Scientist: The target is a DegV family protein from Ligilactobacillus: MIKKIIADSSADILALDGVNFENVPLTLIIDGQEIHDDQNLDLKKLKTKLKATNDKTSTSCPNVHRWQEAFGDADEVYGVTITSQLSGSYNAAQQAASINQEEKNNQKIFMLDSKSAGPEMGLLVEKMAELVKADLSFEEISAQMTAYHQRTHLAFALEDLTNLARNGRVNGTIAKLAGMLGIRMVGRASDSGDLESVGKARGAKKAIRLLLSEMEAHGFDHGRAKIGHNNNPDGAQALASAIRAAHPKSQVDIVELRGLCSYYAEEGGLMVGYEG

The starting minibinder is: MKVLPKVVKISENGRTTELLLETDKGVLLHAKVFKNKIGDLFINIYTDDPDKNEEAKKVFEGIYRKLRKTGKFRYDSFQTEKTKKTYYEIQRII

Predicted structure:
Amino acid sequence: MIKKIIADSSADILALDGVNFENVPLTLIIDGQEIHDDQNLDLKKLKTKLKATNDKTSTSCPNVHRWQEAFGDADEVYGVTITSQLSGSYNAAQQAASINQEEKNNQKIFMLDSKSAGPEMGLLVEKMAELVKADLSFEEISAQMTAYHQRTHLAFALEDLTNLARNGRVNGTIAKLAGMLGIRMVGRASDSGDLESVGKARGAKKAIRLLLSEMEAHGFDHGRAKIGHNNNPDGAQALASAIRAAHPKSQVDIVELRGLCSYYAEEGGLMVGYEG
Amino acid sequence: MKVLPKVVKISENGRTTELLLETDKGVLLHAKVFKNKIGDLFINIYTDDPDKNEEAKKVFEGIYRKLRKTGKFRYDSFQTEKTKKTYYEIQRII
């Protein structure tokens, strides 16, 4: 019996201890150059390149063939993808699963559309690992992951809107003016997997309080919180301190965002995945 | 073949449109088209009848030729071992 956990690279996880795990990379396209969000990524160089580029940027998802290869000969596959509202990753994985059902007959595949990204996906992957290590059945793991996903959430605070402006989503003058005024966009992943605004905050301190308020409004108290940041360790630590002060029984981790999540969160961005 | 295949069925699920296409020779093709708000595009095309893979290839190549006029794209294909179906994939790069 071979059980395998697979996440696309939006989870910011390269490896897991004690389980069979594979990272399936998305690709960033910056200045005509394809940059794979994998173990070979030079994260410092990427962040410098994102900051310096003036051209439109884009992404591409793992294609069906790449997902099929990742499933391989595992008997049971447990997968998590970035929200299908942002990427074709989920749909490519589902197509690969359908192909393997015709080709292999006995492979069981559970693919979870996270409807999220980054630290929330990290929580989902870690829970999958716990359930796989507990030697639960495919049906039990699938059911418990579905239930657990209803309790996980994502909130974020963006300092820089440069990528949105570069991609035509926001006027570049407006994005620059907002940054000069110290305005932070605070948002969340909706239940459908769209990124939506929670509010605006002037300054980092108010942004952290709005993030914590958002977490509390969705049931956060004693659960796990995973904080991801793009070159903002001070902001991540401030959020962690605020969480621990208000919720002393919580379990708070800080990680650095990798390629795709750094692209979306931009310089100074904070993301928090949490259990409600 | 200069005429695009006819759309026989269309359905949408979030950002993905699923199409059933019919060529002028009566060959049925499945197409899945993902598109997001920033313009990322992913297209997958195949037929359930491996004896018709060459007709599917012609349609795929026609679509690719039209798309490459609008930007830069990567395409790929692979064939399954048991069912011998060929899957054609296109993604936007620029």

Where does it sit?

Colleague: Its strands cover target helices carrying V64, N91, Q95, I99 and E103, the strand around T59, and loops around Q85 and R169. All structures and outcomes here are computed, not measured.

Scientist: The first mutant swaps I to D at position 38, T to K at 80 and I to L at 93. The old residues touch the target's R169, E103 and I29, respectively. Does binding drop?

Colleague: Yes, sharply, in the prediction. No reliable pose emerges, so the cause is unclear.

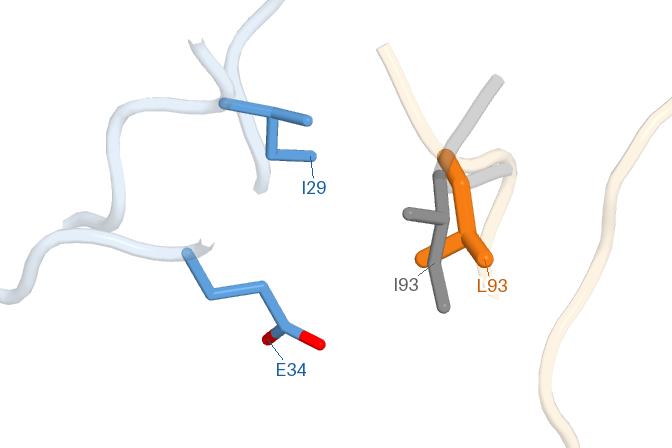
I to L at 93, overlaid on the parent's pose near target I29 and E34, with old side chains gray, new ones orange and target residues blue. The close-ups each come from a single predicted structure, whose polar contacts are dashed; only those that persist from model to model count as bonds in the text.

Scientist: Next are D to E at 24, R to Y at 74 and E to S at 89. D24 has no stable contact, R74 pairs with target E34, and E89 hydrogen-bonds to target N63 and the V64 and H65 backbone. What happens to engagement?

Colleague: It probably weakens. Y74 trades the salt bridge for a hydrogen bond and packing, while S89 only grazes V64. Serine seems too short to replace glutamate.

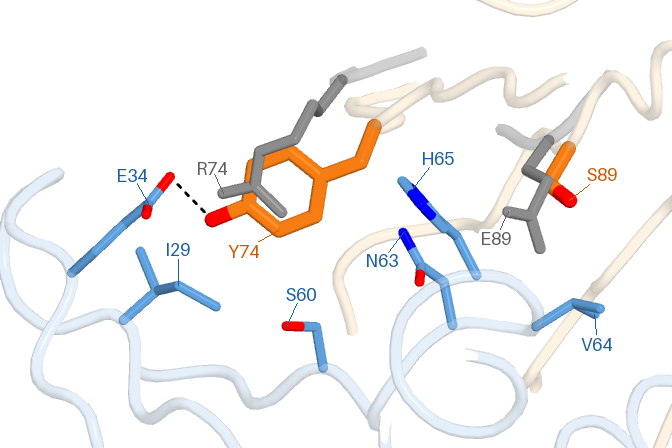
R to Y at 74 and E to S at 89, near target E34, S60, N63 and V64.

Scientist: What's your verdict on T to Y at 80, K to S at 82 and K to R at 85? T80 and K82 hold target E103, and K85 pairs with target E102.

Colleague: Very unfavourable, as modelled. Y80 reaches target Q68 and N100, R85 switches to E103, and S82 nearly lets go. The pose shifts and binder R15 loses its contacts, perhaps to accommodate tyrosine's bulk.

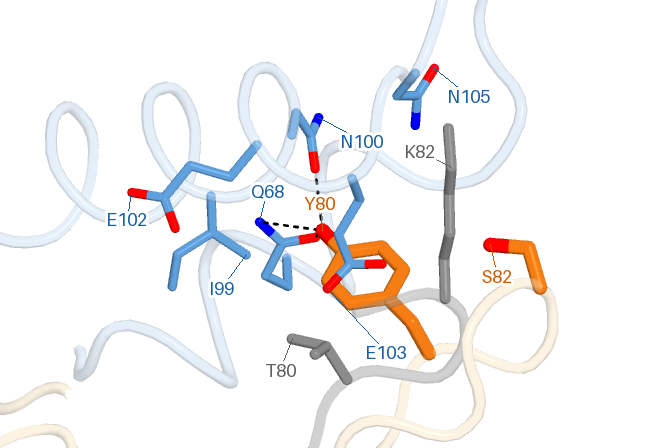
T to Y at 80 and K to S at 82, near target Q68, N100 and E103.

Scientist: Take T to I at 17, F to H at 34 and E to D at 89. T17 has no steady partner, F34 rests on target S87 and G88, and E89 grips target N63 through H65. Does binding fall?

Colleague: Yes, predicted binding falls steeply. H34 lies on target N91 instead, and D89 loses the bonds to N63 and H65, plausibly because aspartate has less reach.

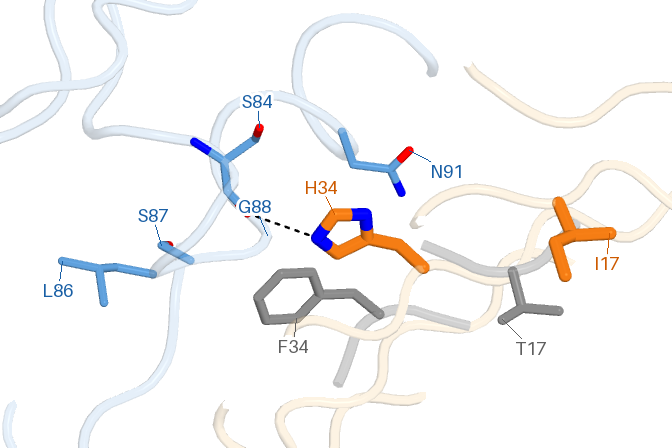
F to H at 34 and T to I at 17, near target S87, G88 and N91.

Scientist: And F to V at 34, E to R at 89 and Q to R at 91? Besides those F34 and E89 contacts, Q91 bonds to the backbone of target C61.

Colleague: Probably far weaker engagement, with no dependable pose. Arginine cannot accept backbone hydrogen bonds as glutamate does, which may contribute.

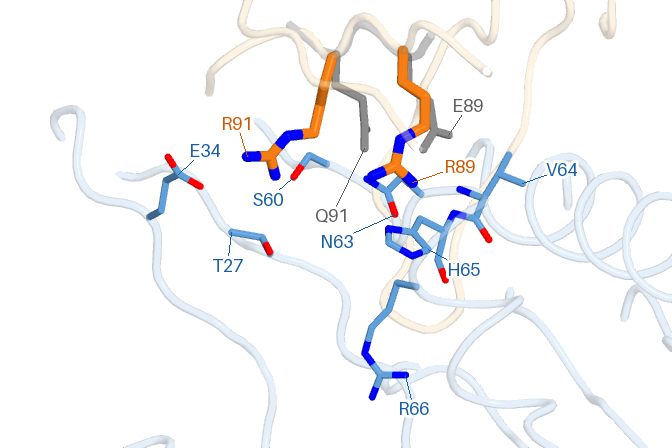
E to R at 89 and Q to R at 91, overlaid on the parent's pose near target S60, N63 and V64.

Scientist: How would you rate E to D at 81, Y to F at 87 and Q to Y at 91? E81's backbone bonds to target E103, Y87 leans on target I99, and Q91 meets target S60 and C61.

Colleague: Strongly unfavourable in the model, which cannot place the binder with confidence. Losing glutamine's amide might matter, but no swap is isolated.

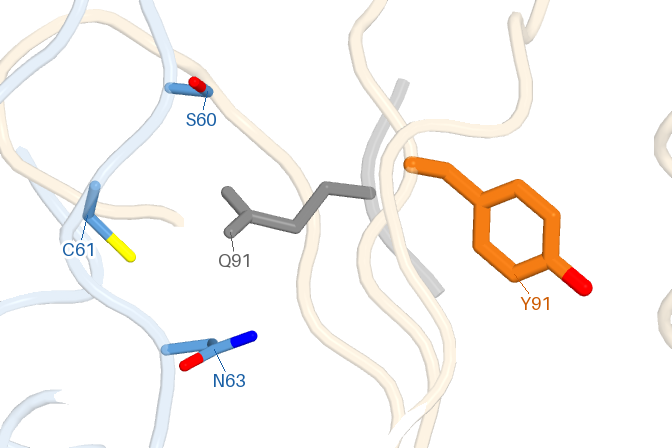
Q to Y at 91, overlaid on the parent's pose near target S60, C61 and N63.

Scientist: Now I to K at 10, K to R at 32 and K to T at 37. Only K32 has a steady contact, against target Q95. Does binding drop?

Colleague: No, predicted binding climbs, and this becomes the parent. R32 keeps Q95 and bonds to target N91, while binder N36 gains bonds to the target's S84 and Q85 backbone. Those may outweigh losses elsewhere, including binder R15's salt bridge to target D194.

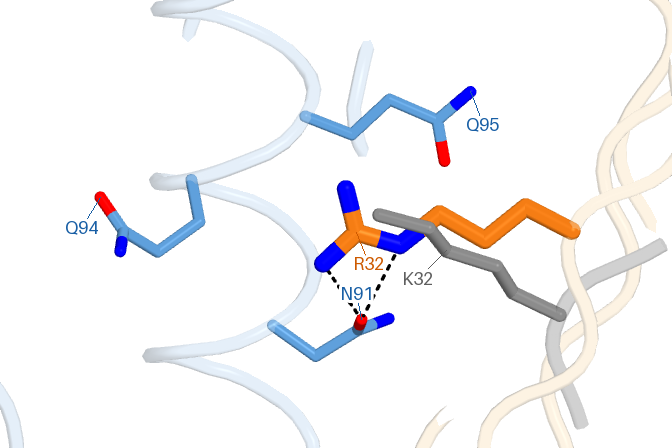
K to R at 32, near target N91, Q94 and Q95.

Scientist: What follows from N to Q at 44 and K to P at 85? N44 sits against target Q95, and K85 pairs with target E102.

Colleague: Probably much weaker engagement, and no trustworthy pose. Proline removes the charge and a backbone hydrogen-bond donor, so it may disrupt the strand.

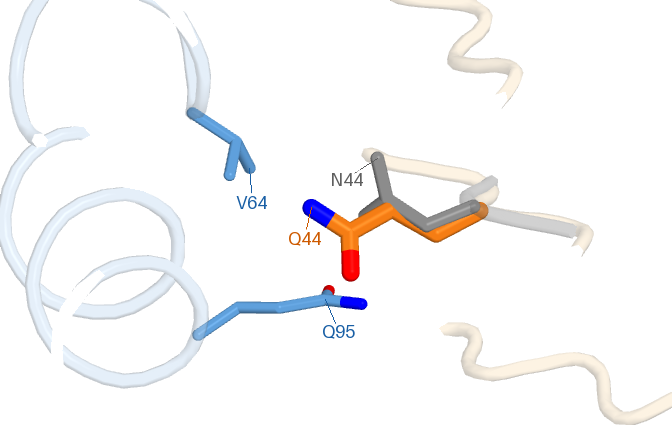
N to Q at 44, overlaid on the parent's pose near target V64 and Q95.

Scientist: Your verdict on I to V at 38, F to Q at 42 and D to K at 51? I38 touches target L86, F42 covers target C61 and G88, and D51 has no regular partner.

Colleague: Favourable; predicted binding rises, and all three carry forward. V38 nestles against target L86, G168 and R169, and binder D40 gains a salt bridge to R169. Q42 bonds to target N91 and G88's backbone, suggesting an amide suits this polar patch.

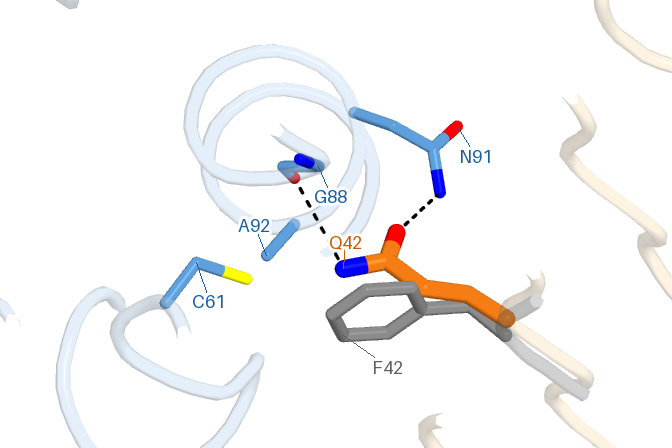
F to Q at 42, near target C61, G88, N91 and A92.

Scientist: Consider R to H at 32 and N to L at 44. R32 bonds to target N91 and Q95, and N44 lies against Q95. Does binding fall?

Colleague: No, it rises in the model, giving a new parent. H32 bonds to Q95, and both new residues press against it. Leucine may cover that glutamine's nonpolar stem better, though the swaps share the credit.

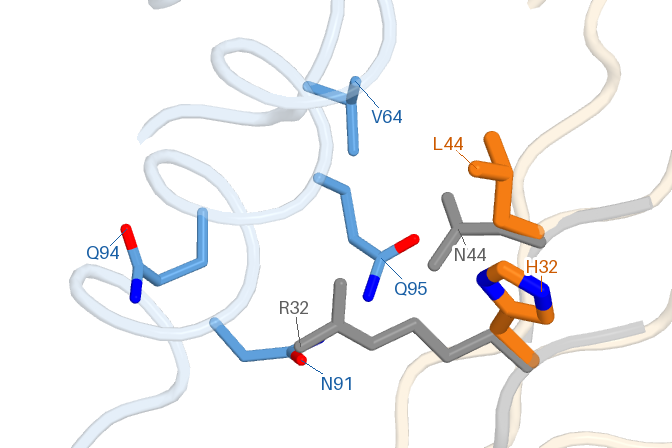
R to H at 32 and N to L at 44, near target N91 and Q95.

Scientist: What about F to L at 34, E to D at 81 and Y to I at 87? F34 now covers target G88 and N91, E81 brushes target E103, and Y87 meets target I99.

Colleague: Probably weaker engagement. D81 gains a salt bridge to target K104, but L34 loses G88 and I87 hardly reaches I99. The rings may fill these surfaces better.

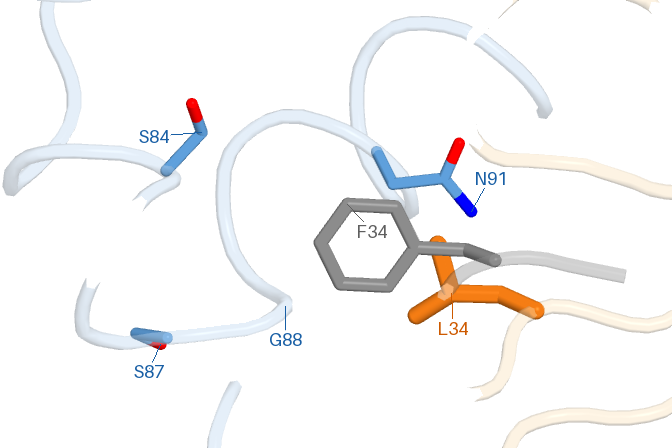
F to L at 34, near target S87, G88 and N91.

Scientist: How does F to L at 34 fare with K to S at 82 and E to N at 89? F34 is as before, K82 holds target E103 and N105, and E89 grips target N63 through H65.

Colleague: Unfavourably; predicted binding goes down. L34 moves toward target A92, S82 loses N105, and N89 merely skims glutamate's partners, probably lacking its reach and charge.

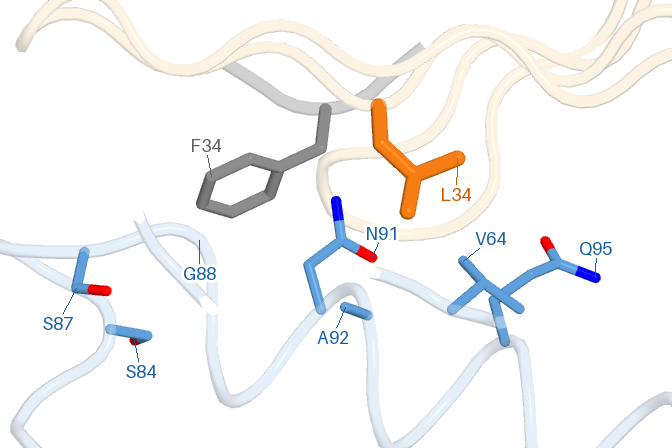
F to L at 34, near target G88, N91 and A92.

Scientist: Take R to N at 74, D to N at 76 and E to K at 81. R74 bonds to target E34 and S60, D76 to target N63, and E81 grazes target E103. Does binding drop?

Colleague: No, predicted binding holds about steady, and the parent stays. Both asparagines make only faint contact, while K81's backbone bonds to E103. The lost bonds may be dispensable, or offset.

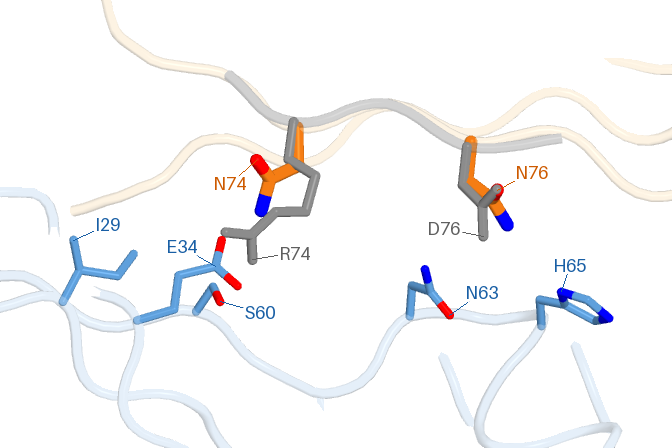
R to N at 74 and D to N at 76, near target E34, S60 and N63.

Scientist: And R to I at 15 with F to I at 34? R15 bonds to target Q85, and F34 covers target G88 and N91.

Colleague: Probably weaker engagement. Both isoleucines settle on N91, and binder N36 loses its bonds to target S84 and Q85, as with leucine at 34. Phenylalanine may help seat that strand.

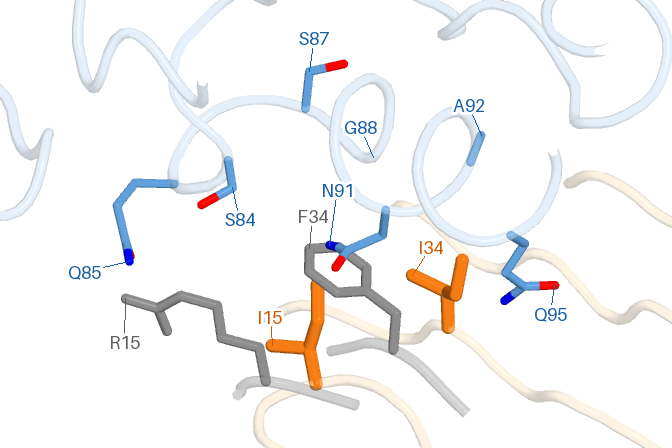
F to I at 34 and R to I at 15, near target Q85, G88 and N91.

Scientist: Which design is best overall?

Colleague: The parent carrying K10, H32, T37, V38, Q42, L44 and K51, predicted to bind far better than the start: MKVLPKVVKKSENGRTTELLLETDKGVLLHAHVFKNTVGDLQILIYTDDPKKNEEAKKVFEGIYRKLRKTGKFRYDSFQTEKTKKTYYEIQRII

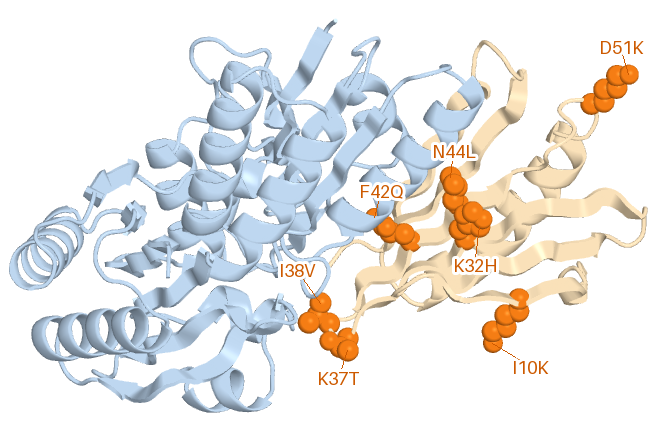
The final complex, with the target pale blue, the binder pale orange and changed side chains as orange spheres.

Scientist: So what does this target want?

Colleague: The predictions favour glutamate at 89 for the target's N63 to H65 stretch, phenylalanine at 34 over target G88, and amides at 36, 42 and 91 for exposed target backbone. They favour histidine at 32 and leucine at 44 against target Q95, compact valine at 38 beside target R169, and aromatics at 78 and 87 on target I99. Binder T80, K82 and K85 hold the acidic E102 and E103 patch.

They discourage shortening or reversing the charge at 89, replacing the ring at 34, bulk at 80 or 91, and proline at 85. Every swap came with others, so each preference is an inference.